An arginine on one helix, offering both a positive charge and a long flank to pack against, marks this site on a cytochrome c domain-containing protein from Pedobacter. The binder is a nanobody, numbered sequentially along its chain rather than by an antibody scheme. All structures and effects here are computed, from comparisons of predicted interfaces, and none is measured.

The target: MSKYTSPLITLTISIILLAACTKKQAEEPKPVVPEKPGIQVSYAATIQPIFQARCAGCHAPGRKASAAWSFDGYGTVTANAARIKQVVLVSKTMPLGGTLSAADLQSIKDWFDQGMKQ

The starting nanobody: QVQLQESGGGLVQAGGSLRLSCAASGRISSLNTMGWYRQAPGKERELVATIFSDGDTLYADSVRGRFTIARDNAKNTVYLQMNSLNPEDTAVYYCNALRFYGPYFGEDDYWGQGTQVTVSS

Structure prediction before any mutation:
Amino acid sequence: MSKYTSPLITLTISIILLAACTKKQAEEPKPVVPEKPGIQVSYAATIQPIFQARCAGCHAPGRKASAAWSFDGYGTVTANAARIKQVVLVSKTMPLGGTLSAADLQSIKDWFDQGMKQ
Amino acid sequence: QVQLQESGGGLVQAGGSLRLSCAASGRISSLNTMGWYRQAPGKERELVATIFSDGDTLYADSVRGRFTIARDNAKNTVYLQMNSLNPEDTAVYYCNALRFYGPYFGEDDYWGQGTQVTVSS
Repeated sequence: MSKYTSPLITLTISIILLAACTKKQAEEPKPVVPEKPGIQVSYAATIQPIFQARCAGCHAPGRKASAAWSFDGYGTVTANAARIKQVVLVSKTMPLGGTLSAADLQSIKDWFDQGMKQ
Repeated sequence: QVQLQESGGGLVQAGGSLRLSCAASGRISSLNTMGWYRQAPGKERELVATIFSDGDTLYADSVRGRFTIARDNAKNTVYLQMNSLNPEDTAVYYCNALRFYGPYFGEDDYWGQGTQVTVSS
């Protein structure tokens, strides 16, 4: 008697493998992100995700700190850039309860130095 | 309290230069930033340039490379040197200063009355 699985079990394994292959999540290439210094840092690609993760919980519209500064798109960030740079990069008093990673701080610094591109 | 007085605005031809000044008086030794905003008719006020107490600077993309912010600490005065002006630079320019009381205590936000800059084509 051979040791191979029944035709039904083999078919089930094949269906699972085919379903995983039809999900394009793993097969869509991520954009290659250069790690070298001096690349252009954009709000949309880099700064918005950082601020969404670290600032929106308190500063998004309707949140408790939005009266001081509202995180509501590119225009509200650039209009408050002096405040943001001061508390995030200079005094480092924001975000509350921790610090941004060195990589995120560098991205924010580069964005400001490059003129806050969209 | 802090008082800010702008000067140096006016009419200039495209391609020309102007230098704005902002003299600060009052309780100025604890200011964290000084800088310039502008507002064109029908537009929102936008950041132009900021200088920080450590001497670092911040520029909007539309002025980077053409405008230079500088501070004279002996005179408590901040300057905006505006070169290669174009008609899109036409606006009222406002001096601004910020004082922070730490992350938990808020901030003070001071404004001058503004100076008109008009760039003719």

Each mutant is compared with the baseline, the best design so far. Changed residues always belong to the binder, and the residues they touch to the target.

Thr33 in CDR1 grazes Gln86, while in CDR2 Thr57 makes a backbone hydrogen bond to Lys85 and Tyr59 brushes Phe112, Gly115 and Met116. Does Thr33His + Thr57Glu + Tyr59Leu impair binding? Yes, predicted binding is severely impaired. The mutant has no reliable placement on the target, and the modest original contacts do not explain why.

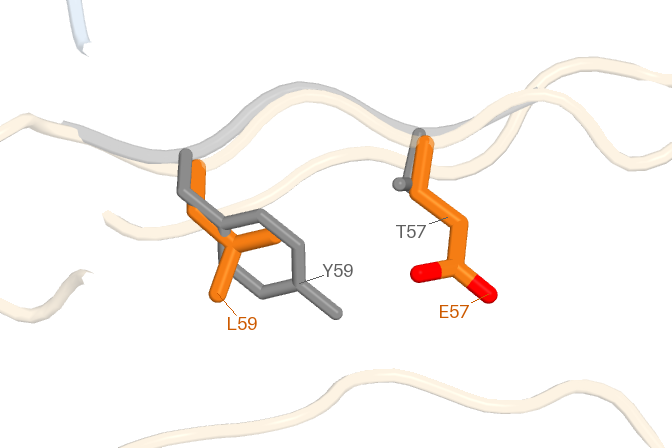
Tyr59Leu and Thr57Glu on the earlier pose, with old side chains gray and new ones orange; target residues, blue in these close-ups, are too distant to appear. Each close-up shows one of several predicted models, with close polar atoms joined by dashes; the text follows the consensus of the predictions, so the two can differ.

Tyr59 sits at the interface's edge; in CDR3, Phe100 rests on Arg83, Gln86 and Val87, and Pro103 on Thr93 and Leu96. Is there any benefit from Tyr59Phe + Phe100Trp + Pro103Phe? None; it is a predicted liability. Its pose is uncertain, perhaps because two larger rings crowd CDR3.

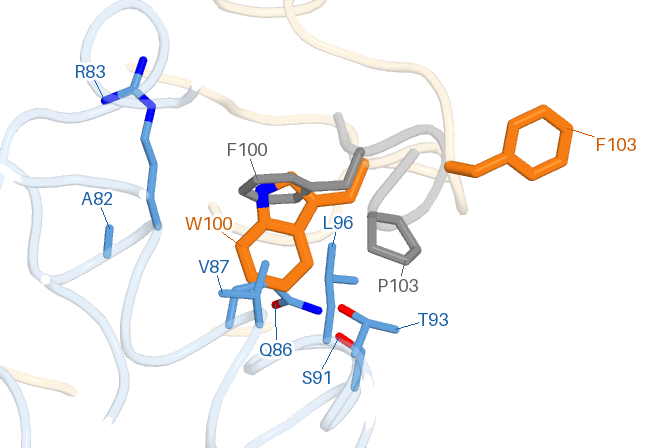
Phe100Trp and Pro103Phe on the earlier pose, near the target's Arg83, Gln86, Val87, Thr93 and Leu96.

Pro103 lies against the target's Thr93 and Leu96, and Glu107 forms a salt bridge with Arg83. How should Pro103Asp + Glu107Ala rank? Far below the baseline in predicted binding, with no dependable pose. A charge beside leucine may be costly, and alanine offers Arg83 neither charge nor much surface.

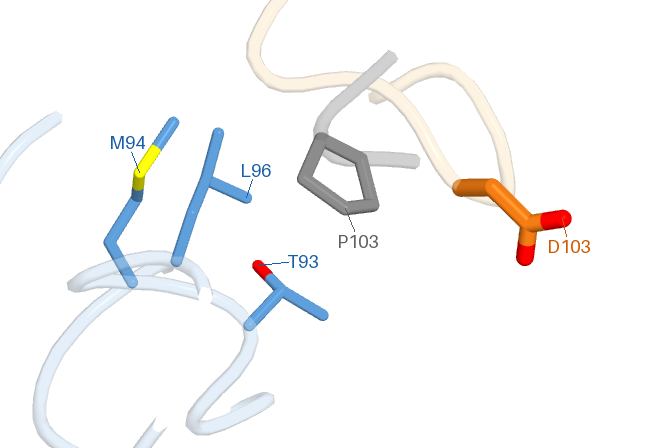
Pro103Asp on the earlier pose, beside the target's Thr93, Met94 and Leu96.

Phe52 in CDR2 covers Ala82, Lys85, Gln86 and Val90, Thr57 bonds to Lys85, and Phe100 leans on the same helix. What's the verdict on Phe52Trp + Thr57Arg + Phe100Tyr? Unfavourable, with much weaker predicted binding and no settled pose. Tryptophan may overfill its space, and arginine may repel Lys85.

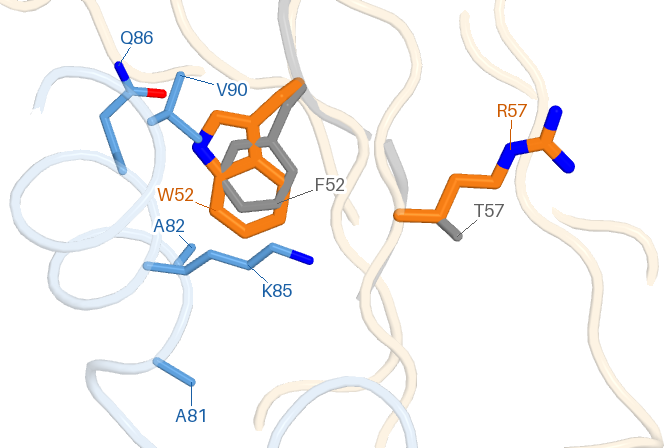
Phe52Trp and Thr57Arg on the earlier pose, near the target's Ala82, Lys85, Gln86 and Val90.

Phe100 covers Arg83, Gln86 and Val87, Pro103 meets Thr93 and Leu96, and Glu107 pairs with Arg83. How does Phe100His + Pro103Gly + Glu107Phe compare in affinity? It is predicted to outperform the baseline, and replaces it. Phe107 takes over the patch Phe100 held, His100 lies against Val87 and Thr93, and Gly103 skims the target's loop. The binder's Leu58 also gains Ala82, and its Phe105 gains Ile84. This repacking seems to outweigh the lost salt bridge, though no single change can be credited.

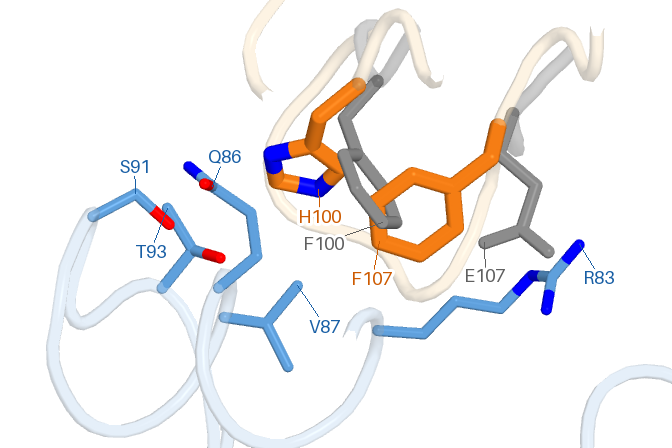
Phe100His and Glu107Phe beside the target's Arg83, Gln86, Val87 and Thr93.

Asn32 in CDR1 touches Gln86, and Phe105 in CDR3 nestles among Ala68, Trp69, Arg83, Ile84 and Val87. Would you expect Asn32Gln + Phe105Leu to help engage the target? No, it should greatly hinder engagement. No convincing pose emerges; leucine may fill that largely hydrophobic hollow less well than a flat ring.

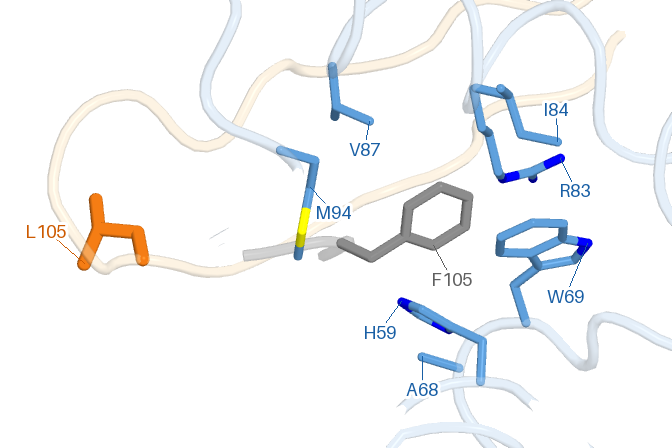
Phe105Leu on the earlier pose, among the target's Ala68, Trp69, Arg83, Ile84 and Val87.

Leu58 in CDR2 contacts Ala81, Ala82, Phe112 and Met116, Phe105 occupies its hollow, and Asp109 in CDR3 pairs with Arg83. Does Leu58Tyr + Phe105Tyr + Asp109Gln impair binding? Yes, heavily in the prediction, leaving the pose unresolved. Two hydroxyls on greasy surfaces and the loss of a salt bridge could all contribute.

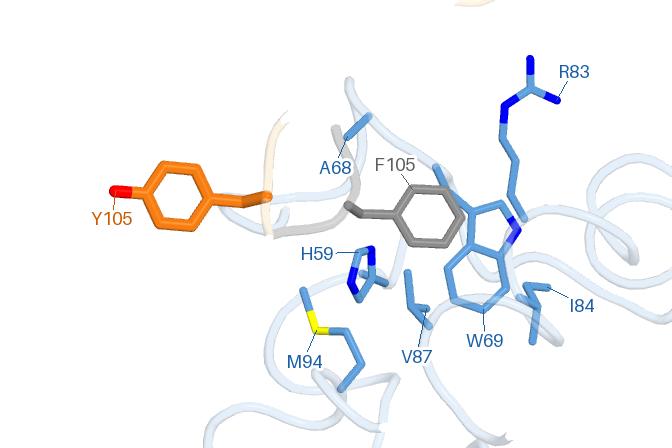
Phe105Tyr on the earlier pose, among the target's His59, Ala68, Trp69, Ile84 and Val87.

His100 touches Val87 and Thr93, Phe107 covers Arg83, Gln86 and Val87, and Asp109 balances Arg83's charge. Any benefit from His100Phe + Phe107Pro + Asp109His? None; it is a major predicted liability, without a trustworthy pose. Arg83 loses both ring and acid, and proline may distort CDR3.

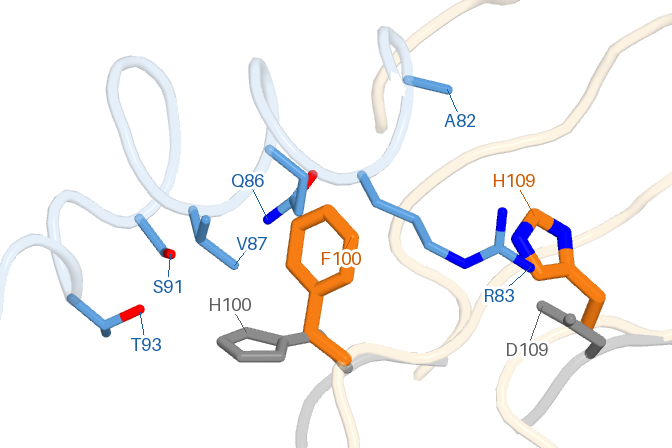
His100Phe and Asp109His on the earlier pose, near the target's Arg83, Gln86, Val87 and Thr93.

Asp56 in CDR2 pairs with Lys85 but lies near the like-charged Asp113; Gly103 skims Thr93, Met94 and Leu96; Phe107 lies on the helix. Where should Asp56Val + Gly103Ser + Phe107Gly rank? Far below the baseline in modelled binding. Its position is undetermined, and stripping away the ring at 107 is a plausible cause.

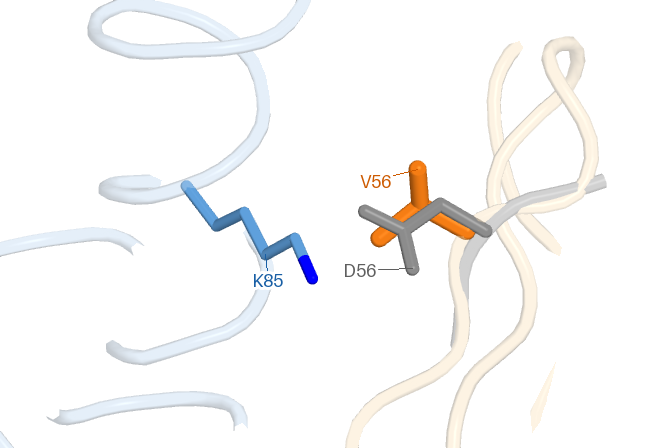
Asp56Val on the earlier pose, beside the target's Lys85.

Asn32 rests against Gln86, and Thr57 holds Lys85 through a backbone hydrogen bond. What's the verdict on Asn32Asp + Thr57Glu? Favourable: predicted binding improves, making this the baseline. Both contacts persist, so they do not explain the gain; extra negative charge may complement the target's Arg83 and Lys85. Thr57Glu was also in the first mutant, a reminder that a group's result need not apply to each member.

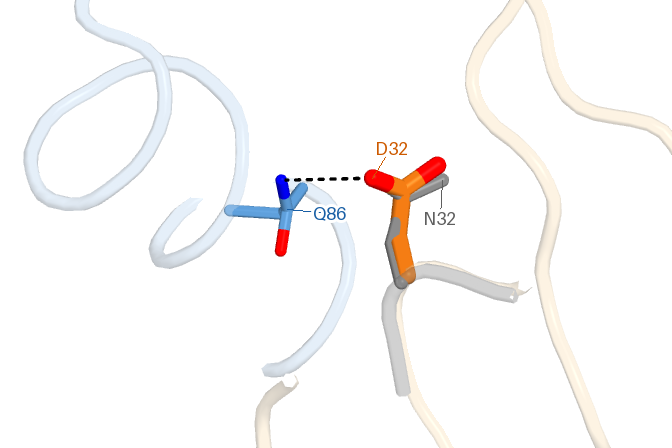
Asn32Asp beside the target's Gln86.

Tyr104 in CDR3 leans on Leu96, and Phe105 now reaches His59 as well as the rest of its hollow. How does Tyr104Gly + Phe105Val compare in affinity? It is predicted to fall short of the baseline. Gly104 only grazes Thr93, and Val105 touches just Ala68 and Met94, so lost hydrophobic packing is the likely cost.

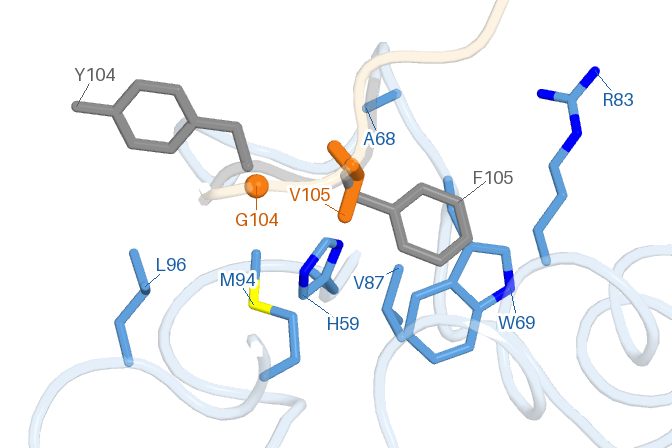
Tyr104Gly and Phe105Val near the target's Ala68, Trp69, Met94 and Leu96.

Asp56 bridges to Lys85, while Phe105 sits against Trp69, Ile84 and their neighbours. Would you expect Asp56Ser + Phe105Val to help? No, it should hinder engagement badly, and no firm pose is found. Suspicion falls on shrinking Phe105, a change shared with the previous mutant.

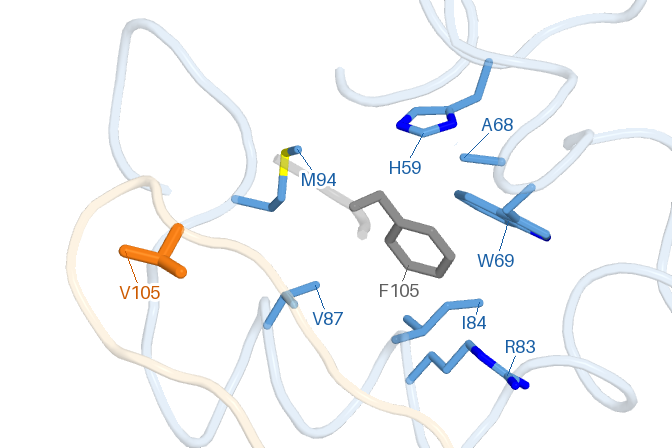
Phe105Val on the earlier pose, among the target's His59, Ala68, Trp69, Ile84 and Val87.

Asp56 lies between the attraction of Lys85 and the repulsion of Asp113, and His100 touches Val87. Does Asp56Ser + His100Met impair binding? No, it improves predicted binding and becomes the baseline. Ser56 brushes Lys85 and Val90, and Met100 reaches Ser91; the binder's Asp54 gains Val90, while its Phe105 loses His59. Relief from repulsion may offset the lost salt bridge. Serine's acceptance here also points to Phe105Val as the previous mutant's problem.

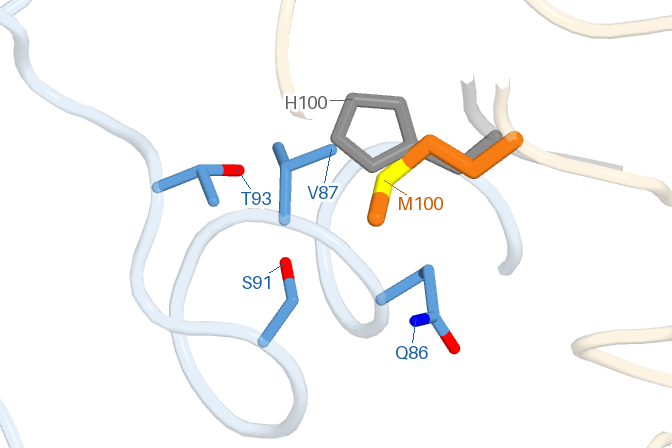
His100Met near the target's Gln86, Val87, Ser91 and Thr93.

Ser53 in CDR2 grazes Val90, Leu98 in CDR3 grazes Ala82 and Arg83, and Gly103 now makes a backbone hydrogen bond to Thr93. Any benefit from Ser53Ala + Leu98Trp + Gly103Phe? None; predicted binding weakens. Trp98 packs against Ala82, Arg83 and Gln86, but Ala53 has no steady partner and Phe103 loses the hydrogen bond. The binder's Asp32 also leaves Gln86, and its Phe107 leaves Val87, suggesting that added bulk displaces existing contacts.

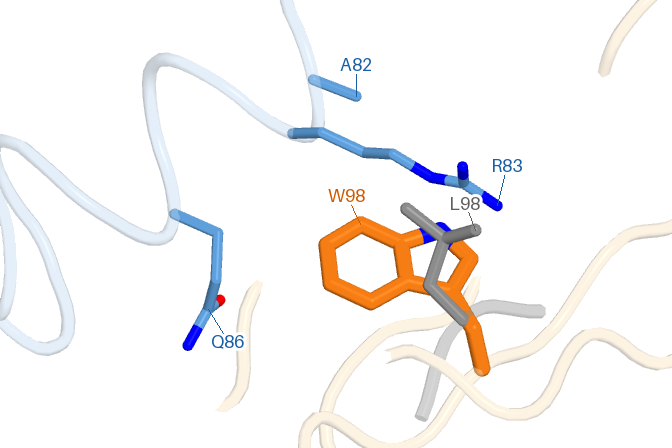
Leu98Trp against the target's Ala82, Arg83 and Gln86.

Asp54 in CDR2 touches Val90, Met100 touches Ser91, and Gly103 bonds to Thr93. How should Asp54Phe + Met100Ser + Gly103Tyr rank? Far below the baseline in computed binding, with its placement unclear. A ring at 103 may again be too large for the approach to the target's loop.

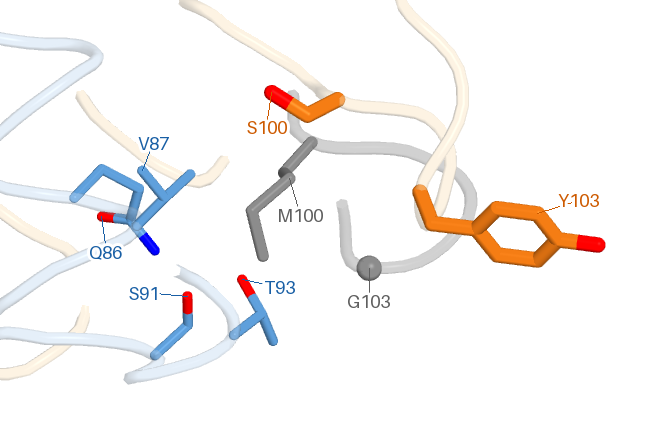
Gly103Tyr and Met100Ser on the earlier pose, near the target's Val87, Ser91 and Thr93.

Phe52 spans the helix from Ala82 to Val90, and Asp109 pairs with Arg83. What's the verdict on Phe52Arg + Asp109Tyr? Unfavourable, with far weaker predicted binding and no credible pose. Adding a positive charge near Lys85 while removing Arg83's acidic partner probably suits this basic helix poorly.

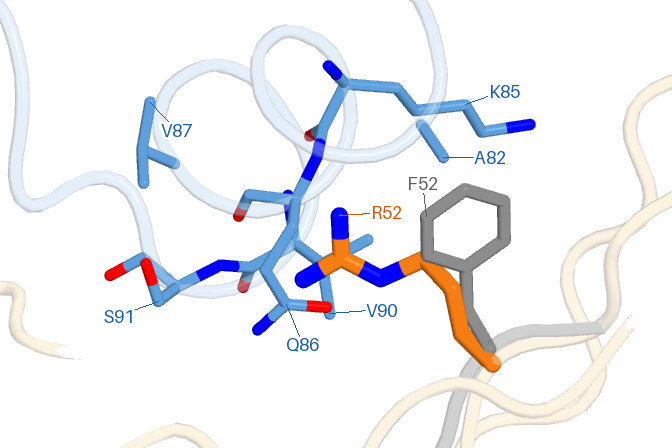
Phe52Arg on the earlier pose, near the target's Ala82, Lys85, Gln86 and Val90.

Thr33 just reaches Gln86, and Met100 rests on Ser91. How does Thr33Val + Met100Ala compare in affinity? It closely matches the baseline in the prediction, and is not carried forward. Val33 packs against Gln86, while Ala100 has no lasting contact; the binder's Phe105 regains His59 and its Tyr104 loses Leu96. Gains and losses may cancel, or methionine may contribute little.

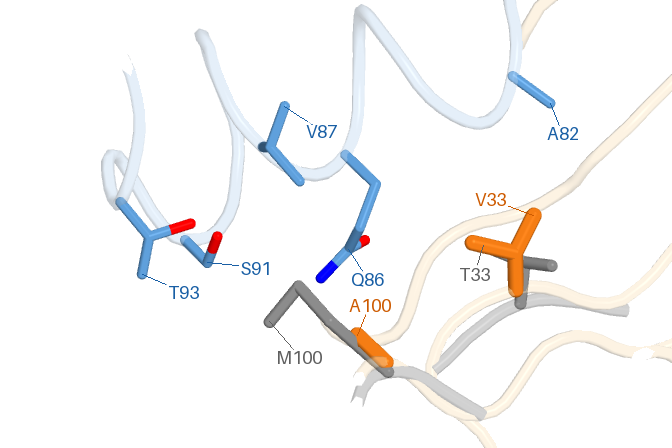
Met100Ala and Thr33Val near the target's Gln86, Val87 and Ser91.

Leu58 fits against Ala81, Ala82, Phe112 and Met116, and Tyr104 against Leu96. Would you expect Leu58Trp + Tyr104Lys to help? No, it should hinder engagement sharply, and the pose becomes unreliable. Tryptophan may not fit where leucine does, and lysine is a poor partner for Leu96.

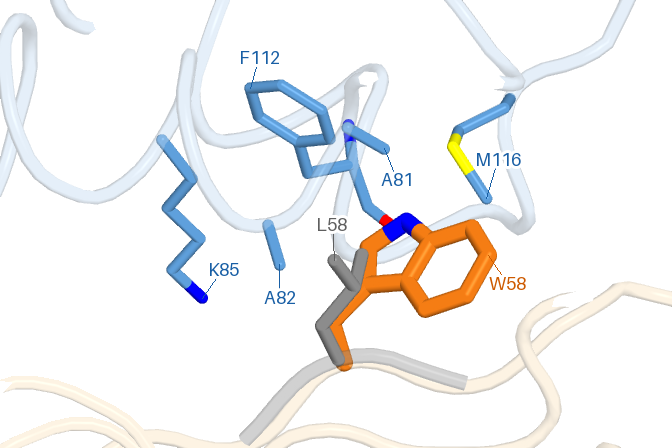
Leu58Trp on the earlier pose, beside the target's Ala81, Ala82, Phe112 and Met116.

Asp32 contacts Gln86, and Thr50 in CDR2 contacts Ala82. Does Asp32Glu + Thr50Ile impair binding? Yes, predicted binding is impaired. Glu32 adds a hydrogen bond to Gln86 and Ile50 still meets Ala82, but the binder's Met100 loses Ser91. These contacts do not clearly explain the decline.

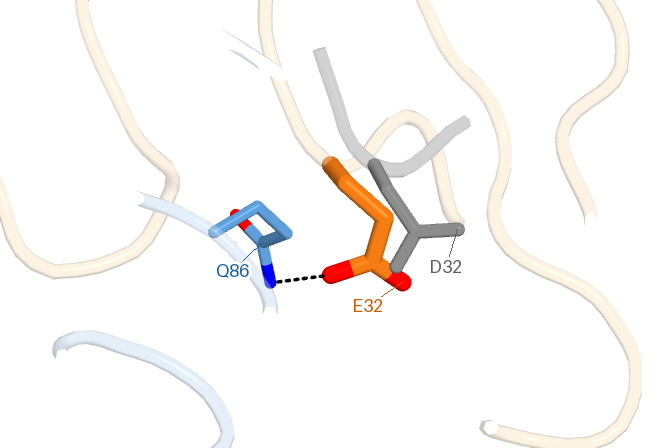
Asp32Glu beside the target's Gln86.

The best design is therefore the baseline established by Asp56Ser + His100Met. Relative to the start it carries Asn32Asp + Asp56Ser + Thr57Glu + Phe100Met + Pro103Gly + Glu107Phe, and it has a confidently modelled interface and far better predicted binding.

Its sequence: QVQLQESGGGLVQAGGSLRLSCAASGRISSLDTMGWYRQAPGKERELVATIFSDGSELYADSVRGRFTIARDNAKNTVYLQMNSLNPEDTAVYYCNALRMYGGYFGFDDYWGQGTQVTVSS

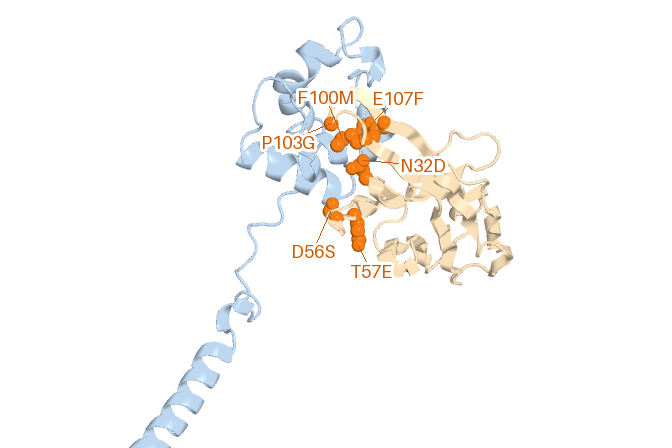
The final complex, with the target pale blue, the binder pale orange and side chains that differ from the start as orange spheres.

What does this target want from a binder? The predictions favor covering its helix from Ala81 to Val90 with well-fitted hydrophobic side chains: phenylalanines at binder positions 52 and 107, and leucine at 58, which also reaches the target's Phe112 and Met116. They favor keeping the binder's Tyr104 by Leu96 and its Phe105, since every mutant replacing either fares worse. Glycine suits 103, where the backbone bonds to Thr93, while 100 appears more forgiving.

Acids are favored around the target's basic residues, with Asp109 pairing with Arg83, framework Asp61 pairing with Lys117, and Asp32 and Glu57 near the helix. Not every salt bridge is needed, as those from 56 and 107 disappear in improved designs. The predictions discourage positive charges near Lys85, larger rings at 52 and 58, bulk at 103 and smaller side chains at 105. Because the changes always come in groups, each of these preferences remains an inference.